The target was a DUF433 domain-containing protein from the Terrabacteria group. The site addressed by the starting antibody Fv comprised an arginine-bearing loop, the strands beside it and a neighbouring helical surface.

Target sequence: MQVEDHFNFLRPDDIRLQGSRIGIETILYEYLFRARTPEEIANYTSLTLEQVYATILYYLHNKEAVGQYITEGLEWGEKMREEQRRNPSTVHKKIRKLRAERDARRKADANPVSL

Starting Fv sequences: VH: QVQLVQSGAEVKKPGASVKVSCKGSGYTFTSQFMHWVRQAPGQRLEWIGEIYPGNGTKRYNQKFKGRVTLTVDISASTAYMELSSLRSEDTAVYYCAREDLEKDALDIWGQGTLVTVSS VL: DVVMTQSPLSLPVTPGEPASISCRSSQSLVFIFYEPYVNWYLQKPGQSPQLLIYGDSNRFSGVPDRFSGSGSGTDFTLKISRVEAEDVGVYYCMQIDPDTVTFGQGTKVEIK

Computed backbone of the complex, before any changes:
């Protein structure tokens, strides 16, 4: 079994674990940037330890290409977060109101003095 | 052409189990997720879970965990959903649906299987 | 847990008029590396759901161009530029997350 057999190479910028929607960049970010252990990553993502180690091994065998893959993903995410900050949606305000109303209803239900 | 064909309607008593089948054709069965979704009368679509036939990976909606089992028979290109300890509120149409991984969407749906749970 | 909230839940329309359905996620859909997509489905009376829009804005094969999708973050919209009689049914938004699949409550579109 080759290490690449653990992945779906959907697109050049979209490499995921077989049977998952989790991309290799998510695993490698946790490992390389957050210094989480493979065991912690497997538990957090609900992936097998084998899948996590296969991803790390794939990175180690392809550092330049996978390094560029991760860098491009980080740049994309920052672009999207910046756009969200620049143009905040009114829906966020609406969701905050709905959440506050739900929390008030839940406090009332937790104290069922009334029917 | 891609098709999903489900087993026929079932009538069950409370406490029984039901096993619904979904046969896929026209695509590589092992390369896409198979989802199960139900719809009680007059209610919204409700996700039950998914299975990836290529390696047997499964995920369940927590609401159904412990009562639902998803399996596949690769040689028959058939997925199965078994729901145990049936209650009257489990009366619904049960759909299988294929996820196309390139679209991240349920692009092909089975015809649905009515499961009626009554005394 | 992601909650998808549709508005309106009931939408009576006059044939030939536009319709707009919104869908809102309870969580931000923008993460470090990706933005999860919203998909739209139509369930015509007595039929299985059918895919209309995937990836927020891509029409599925055979879907007329009067249907369009847009949005980002937590706010998504399906528009029908001119409603036809065949467009009646219940419209659902849906999101596939790494952990779950979540549908909106549905919007019933009817001819009035």
């Amino acid at each position: 079994m080759q290490v690449e057999d653990h992945f779906n190479f959907l697109r050049p910028d979209d490499i995921r674990l077989q049977g998952s929607r989790i991309g290799i960049e998510t695993i490698l970010y946790e490992y390389l940037f957050r210094a989480r252990t493979p065991e912690e990553i497997a538990n957090y993502t609900s992936l097998t330890l084998e899948q996590v180690y296969a991803t790390i091994l794939y990175y180690l065998h392809n550092k330049e290409a996978v390094g560029q893959y991760i860098t491009e993903g980080l740049e994309w995410g920052e672009k999207m977060r910046e756009e969200q900050r620049r143009n905040p949606s009114t829906v966020h305000k609406k969701i905050r109101k709905l959440r506050a109303e739900r929390d008030a209803r839940r406090k009332a239900d937790a104290n069922p003095v009334s029917l | 052409q891609v098709q999903l064909v489900q087993s026929g309607a079932e009538v069950k008593k409370p406490g029984a189990s039901v096993k619904v089948s979904c046969k896929g054709s026209g695509y590589t069965f092992t390369s896409q997720f198979m989802h199960w979704v139900r719809q009680a009368p007059g209610q919204r679509l409700e996700w039950i879970g998914e299975i990836y036939p290529g390696n047997g990976t499964k995920r369940y909606n927590q609401k159904f965990k412990g009562r639902v089992t998803l399996t596949v028979d690769i040689s028959a290109s058939t997925a199965y959903m078994e729901l145990s300890s049936l209650r009257s509120e489990d009366t619904a149409v049960y759909y299988c649906a294929r996820e196309d991984l390139e679209k991240d969407a349920l692009d092909i749906w089975g015809q649905g299987t009515l499961v009626t749970v009554s005394s | 847990d992601v909650v998808m909230t549709q508005s309106p839940l009931s939408l009576p329309v006059t044939p030939g008029e536009p319709a707009s359905i919104s869908c809102r996620s309870s969580q931000s859909l923008v993460f470090i590396f990706y933005e999860p997509y919203v998909n739209w489905y139509l369930q015509k009376p007595g039929q299985s759901p059918q895919l209309l829009i995937y990836g927020d804005s891509n029409r599925f094969s055979g879907v007329p161009d009067r249907f369009s999708g847009s949005g980002s973050g937590t706010d998504f919209t399906l528009k029908i530029s001119r409603v036809e009689a065949e467009d009646v049914g219940v419209y659902y938004c849906m999101q596939i997350d790494p952990d779950t699949v979540t549908f909106g409550q549905g919007t019933k579109v009817e001819i009035k």

All structures and binding effects described here were predicted by computation, and none was measured. Binder residues carry the prefix H: (heavy chain) or L: (light chain), and unprefixed residues belong to the target. Numbering is sequential along each chain and follows no antibody scheme.

In the starting model, R21 formed salt bridges with H:E50 and H:E99 and lay against H:F33 and L:I96. H:D104 paired with R16, CDR-H2 hydrogen-bonded to Q18, and CDR-L1 rested on the helices. Each round mutated the best design so far, termed the parent.

Round 1 tested H:N55G+H:E102Q, and predicted affinity fell sharply. In the parent, H:N55 of CDR-H2 hydrogen-bonded to the Q18 backbone, while H:E102 of CDR-H3 only grazed L10 and R11. The mutant could not be placed reliably on the target, so its contacts were unknown. Glycine may have cost that hydrogen bond and loosened the loop, and glutamine removed a negative charge near R11, but the effects were not separated. The starting design remained the parent.

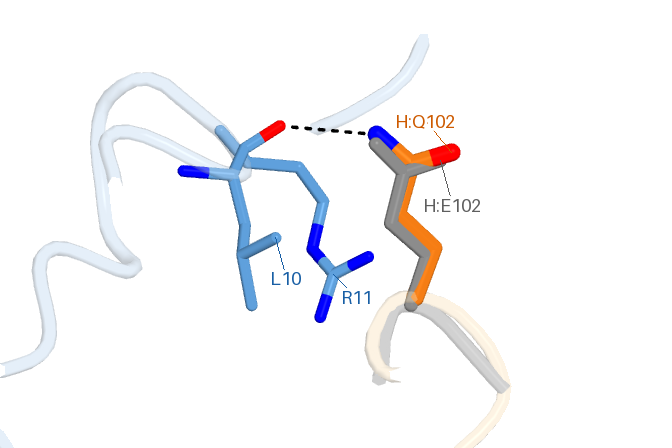
H:E102Q is shown near L10 and R11, with the old binder laid onto the new pose, the old side chain gray, the new one orange and target residues blue. Only one of the repeated predictions is pictured each time, with dashes for its possible hydrogen bonds; a bond that most other predictions lack is treated as absent in the text.

Round 2 introduced L:D97L in CDR-L3, and the modelled interaction got stronger. The aspartate had scarcely reached R21, whereas the leucine hydrogen-bonded to it through its own backbone. The pose shifted, adding hydrogen bonds from H:Y52 to N8, H:R59 to the G19 backbone and L:Y37 to D103, while L:V30 left M80 and L:F31 lost its bond to R81. Since the new bond to R21 used the main chain, the benefit probably came from how the loop and the Fv were seated. The mutation was carried forward.

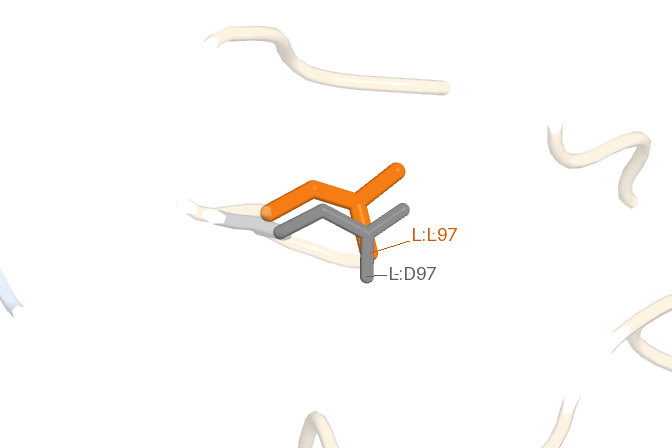
L:D97L is shown with the old binder superposed on the new pose.

In round 3, H:L101Q+L:Y34F was predicted to stabilize the complex. H:Q101 preserved the leucine's packing against L10 and its backbone hydrogen bond to R16, and added a hydrogen bond to N8, which H:Y52 released. Glutamine plausibly suited these strands because it combines a short aliphatic stretch with a polar tip. In CDR-L1, L:F34 lay against R21 as the tyrosine had, and the L:P98 backbone gained a bond to that arginine. Both mutations were kept, with their individual contributions unresolved.

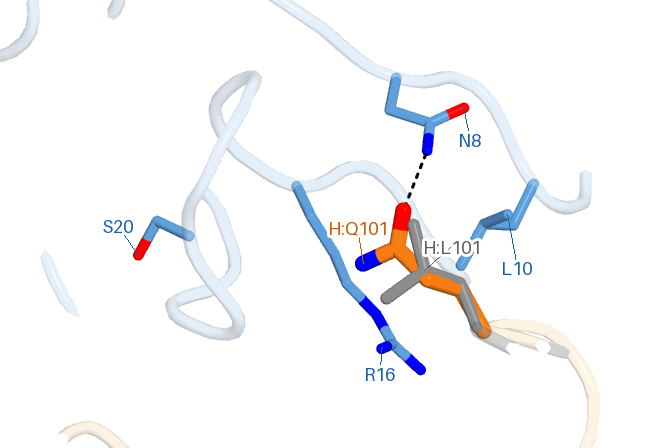
H:L101Q is shown with N8, L10, R16 and S20.

Round 4 combined H:Q101L+L:I32L+L:E35Y+L:L97T, and predicted affinity fell. H:L101 still touched L10 but bonded to neither N8 nor R16. L:L32 kept Y29 and exchanged H92 and I95 for L74. L:Y35 lay against W76 and M80 in place of the glutamate's salt bridge to R96 and backbone bond to R99, and L:T97 lost the backbone bond to R21. As the pose moved, L:F31 also left I22 and Y44. The new packing apparently did not offset these scattered losses, and the parent was retained.

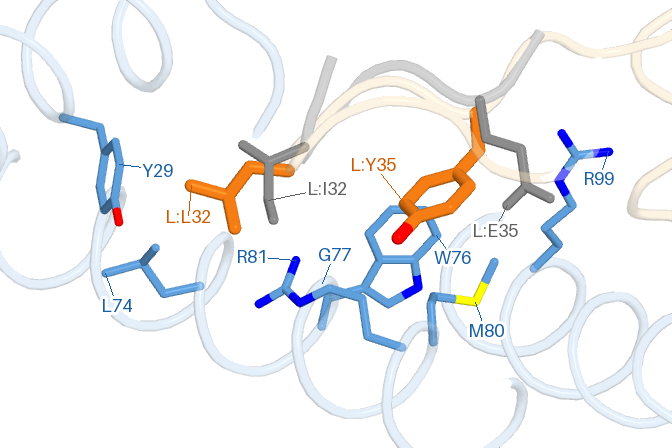
L:I32L+L:E35Y is shown with target residues including Y29, L74, W76, M80 and R99, the old binder overlaid on the new pose.

Round 5 combined L:V30P+L:F31Y+L:E35F+L:I96V, and predicted affinity rose. Where the valine had only brushed Y44, the L:P30 backbone hydrogen-bonded to it. L:Y31 gave up T26 but kept I22, Y44 and T45, and added a hydrogen bond to the Y44 backbone. L:F35 lost the R96 salt bridge, retained the backbone bond to R99 and spread across W76, G77, M80, R81 and Q84. That helical face seemed suited to a flat ring, since G77 has no side chain and leaves room beside the nonpolar W76 and M80.

L:V96 touched R21 as the isoleucine had. Elsewhere, L:I32 reached R81 and the framework residue L:S72 engaged H92, while L:F34 parted from R21 and L:Y37 from D103. No single mutation could be credited, and all four entered the new parent.

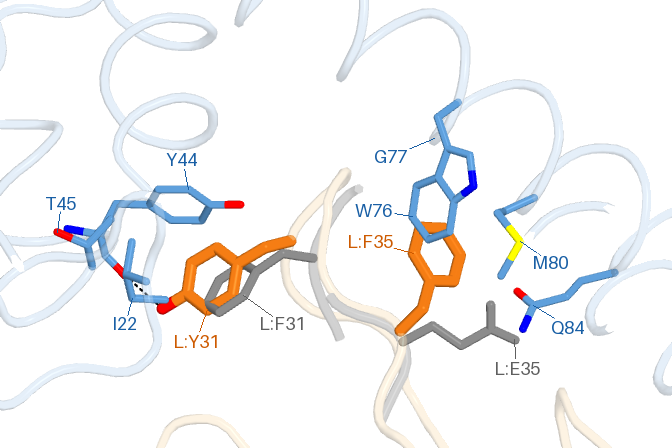
L:F31Y+L:E35F is shown with I22, Y44, T45, W76, G77, M80 and Q84, the old binder overlaid on the new pose.

With H:E50W+H:E102Y+L:P30Y+L:F35E in round 6, the modelled interaction got weaker. Tryptophan at H:50 removed a salt bridge to R21 and made only glancing contact with G19. L:E35 touched W76 and R99 and paired with R102, but no longer covered G77, M80, R81 or Q84. In the shifted pose, H:Y102 engaged L10 and R11 more closely, L:Y30 traded Y44 for I95 and R99, and H:F33 left R21. Disruption around R21 and along the helix probably outweighed the additions, and the set was discarded.

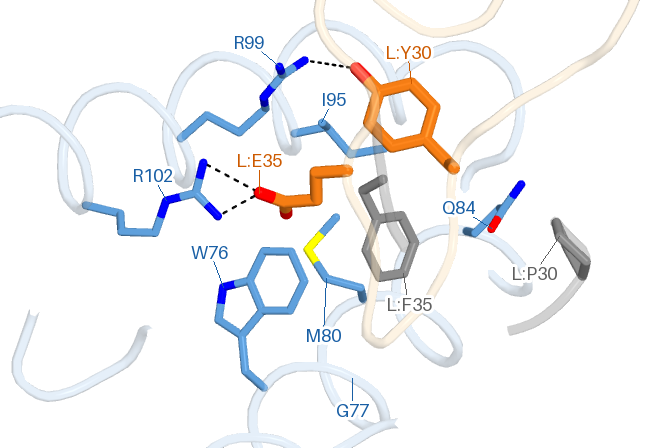
L:F35E+L:P30Y is shown with W76, G77, M80, Q84, I95, R99 and R102.

Round 7 made the single mutation L:Y31V, which was expected to reduce affinity. The tyrosine had lain against I22, Y44 and T45 and bonded to the Y44 backbone, whereas valine held no persistent contact. A short, branched side chain presumably could not span the distance to this patch. The comparison isolated the value of L:Y31, though it did not distinguish the ring from its hydroxyl. The tyrosine stayed.

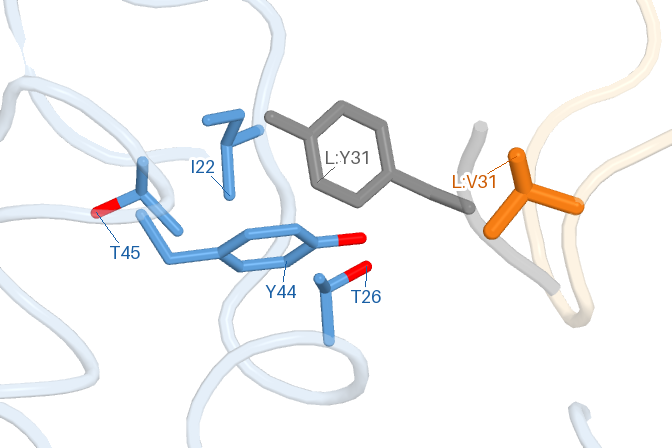
L:Y31V is shown with I22, T26, Y44 and T45.

In round 8, H:F33Y+L:P30R+L:Y31N+L:F35L was predicted to destabilize the complex severely. In CDR-H1, H:Y33 still lay against G19 and R21 and added hydrogen bonds to the G19 and S20 backbones. However, L:R30 found no lasting partner, L:N31 abandoned the Y44 patch for a bond to E25, and L:L35 retained only M80. The pose shifted, with H:Y52 losing its packing on Q18 and H:Q101 leaving L10. The new hydrogen bonds appeared to be poor compensation for broad aromatic contact, and the parent stood.

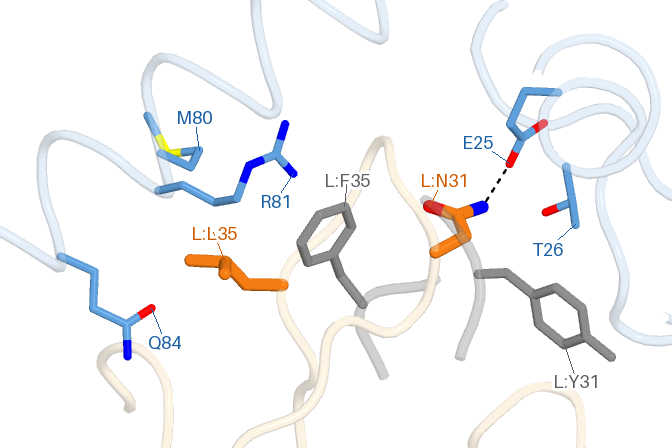
L:F35L+L:Y31N is shown with E25, T26, M80, R81 and Q84, the old binder superposed on the new pose.

Round 9 tested H:Q101G+L:L97D, and the modelled interaction got much weaker. In the parent, H:Q101 rested on L10 and the L:L97 backbone bonded to R21, but no dependable pose emerged for the mutant. L:L97D reversed the favourable mutation of round 2, and glycine may also have made CDR-H3 more flexible while uncovering L10. Neither mutation was kept.

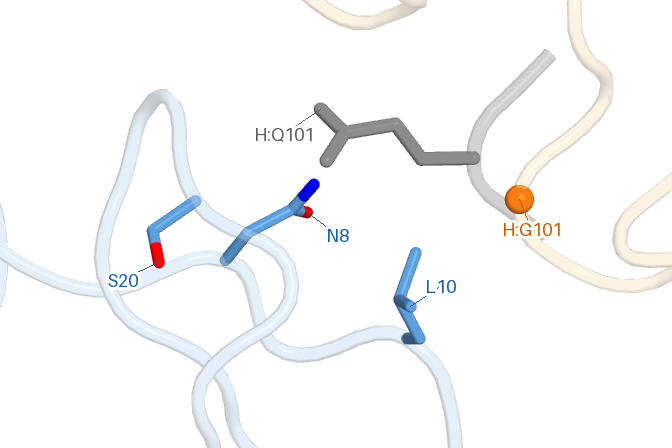
H:Q101G is shown with N8, L10 and S20.

Round 10 introduced H:Y52D alone, and predicted affinity fell steeply. This CDR-H2 tyrosine had hydrogen-bonded to Q18 and covered Q18 and G19. The mutant's placement was too uncertain to assign contacts. Aspartate can accept hydrogen bonds but lacks the reach and flat surface of tyrosine, which may have been needed to seat the heavy chain on the loop. The parent was unchanged.

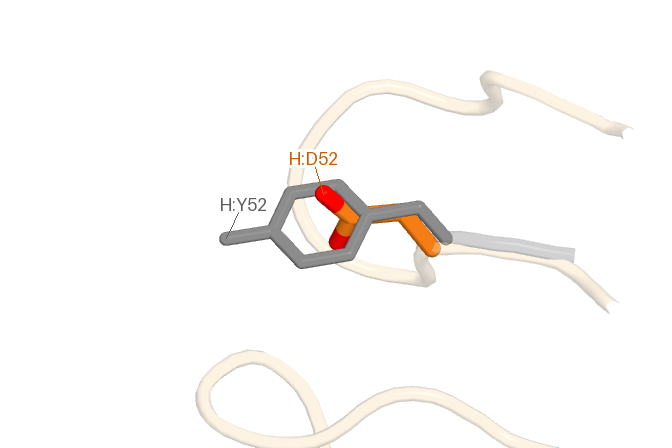
H:Y52D is shown with the old binder laid onto the new pose.

In round 11, H:D104P+L:D56F+L:V96I+L:L97I was expected to reduce affinity greatly. The salt bridges from H:D104 to R16 and from L:D56, in CDR-L2, to R99 both disappeared, and neither replacement kept a stable contact. L:I96 still lay against R21, but L:I97 lost the backbone bond to it. Removing the acidic partners of these arginines was a likely cause, although proline could also have distorted CDR-H3 and the CDR-L3 mutations may have contributed. The set was dropped.

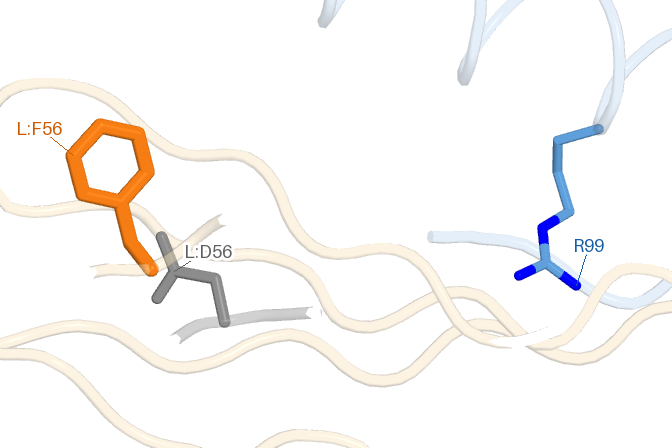
L:D56F is shown with R99.

Round 12 paired H:F33E+L:Y31W, and the modelled interaction got far weaker. H:F33 had covered G19, S20 and R21, whereas glutamate merely skimmed G19 and S20 and formed no salt bridge with the arginine. L:W31 made only marginal contact with Y44 and R81, losing the tyrosine's packing and hydrogen bond. The contacts suggested that neither a complementary charge nor a larger ring could replace a close fit, though the cost of each was unknown. The parent was retained.

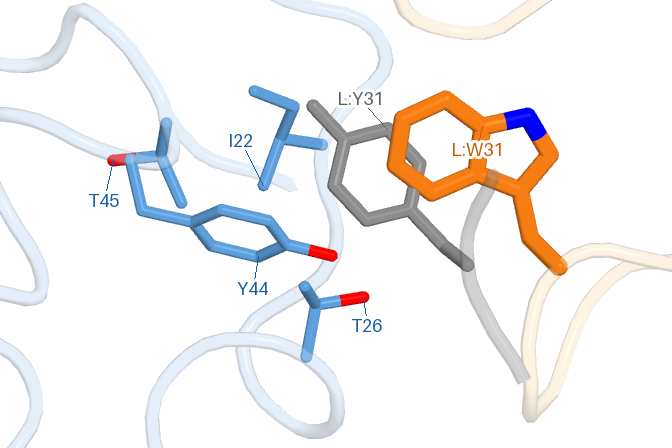
L:Y31W is shown with I22, T26, Y44 and T45.

In round 13, L:V96W was predicted to destabilize the complex markedly. Tryptophan touched R21 as valine had, but H:F33 lost that arginine, and L:Y31 lost both I22 and its bond to the Y44 backbone. A new bond from H:Q101 to the S20 backbone did not make up the difference. Because both valine and isoleucine had been accommodated here, the bulky indole probably crowded the residues around R21. Valine was kept.

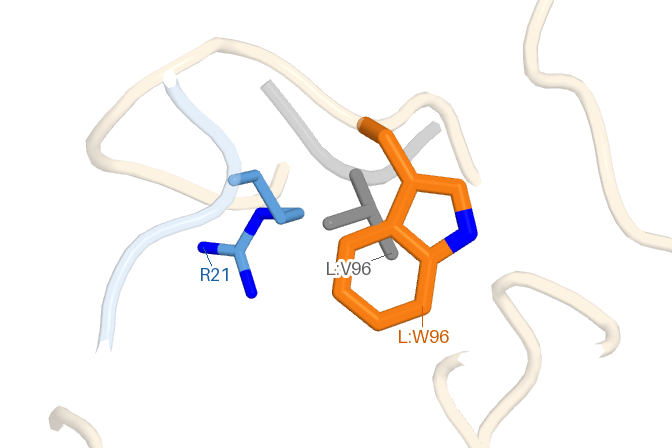
L:V96W is shown with R21, the old binder overlaid on the new pose.

Round 14 tested L:P30L+L:Y37K, and predicted affinity was essentially unchanged. L:L30 lost the proline's backbone bond to Y44, and L:K37 only brushed R99, against which the tyrosine had rested. L:P98 gained contact with I22, while L:F35 no longer packed against Q84 nor L:S72 against H92. Both mutated positions seemed comparatively tolerant, although opposing effects could have cancelled. The parent was not replaced.

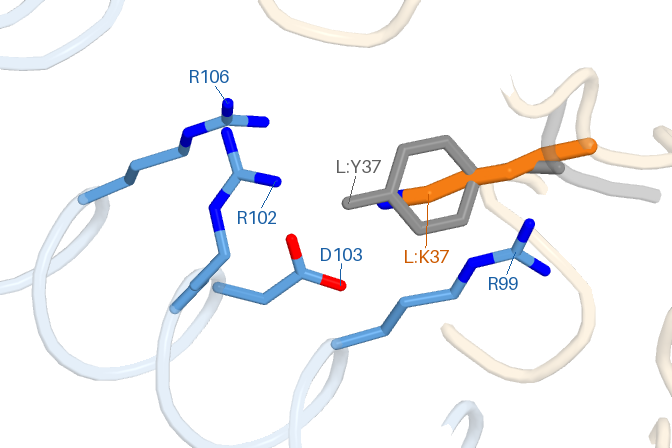
L:Y37K is shown with R99, R102, D103 and R106.

The best design overall came from round 5 and carried H:L101Q+L:V30P+L:F31Y+L:Y34F+L:E35F+L:I96V+L:D97L. Its modelled interaction was far stronger than that of the starting Fv, and its interface was predicted with confidence.

Final Fv sequences: VH: QVQLVQSGAEVKKPGASVKVSCKGSGYTFTSQFMHWVRQAPGQRLEWIGEIYPGNGTKRYNQKFKGRVTLTVDISASTAYMELSSLRSEDTAVYYCAREDQEKDALDIWGQGTLVTVSS VL: DVVMTQSPLSLPVTPGEPASISCRSSQSLPYIFFFPYVNWYLQKPGQSPQLLIYGDSNRFSGVPDRFSGSGSGTDFTLKISRVEAEDVGVYYCMQVLPDTVTFGQGTKVEIK

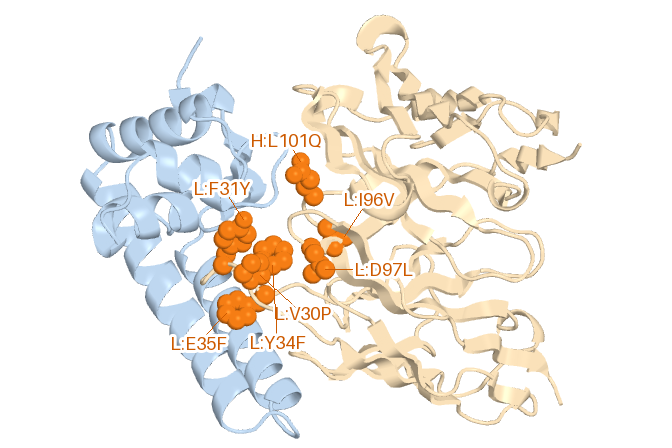
The whole final complex is shown with the target pale blue, the binder pale orange and the side chains that differ from the start as orange spheres.

Taken together, the predictions favoured a binder that enclosed the Q18–R21 loop and supplied acidic partners for the target's arginines: H:E50 and H:E99 for R21, H:D104 for R16 and L:D56 for R99, although none of these was tested alone. Around the loop they favoured aromatic rings at H:33 and H:52, a compact aliphatic residue at L:96 and leucine at L:97, with glutamine at H:101 against L10. On the helical surface, the preferred CDR-L1 was largely nonpolar, placing tyrosine at L:31 against I22, Y44 and T45, L:I32 and L:F33 around Y29, and phenylalanine at L:35 across the W76–Q84 face.

The clearest changes to avoid, each predicted to lower affinity by itself, were aspartate at H:52, valine at L:31 and tryptophan at L:96; aspartate was also less favourable than leucine at L:97. Combined mutations argued less directly against placing glycine at contacting heavy-chain positions, removing the acidic partners of R16, R21 or R99, and trading well-fitted rings for smaller or charged side chains.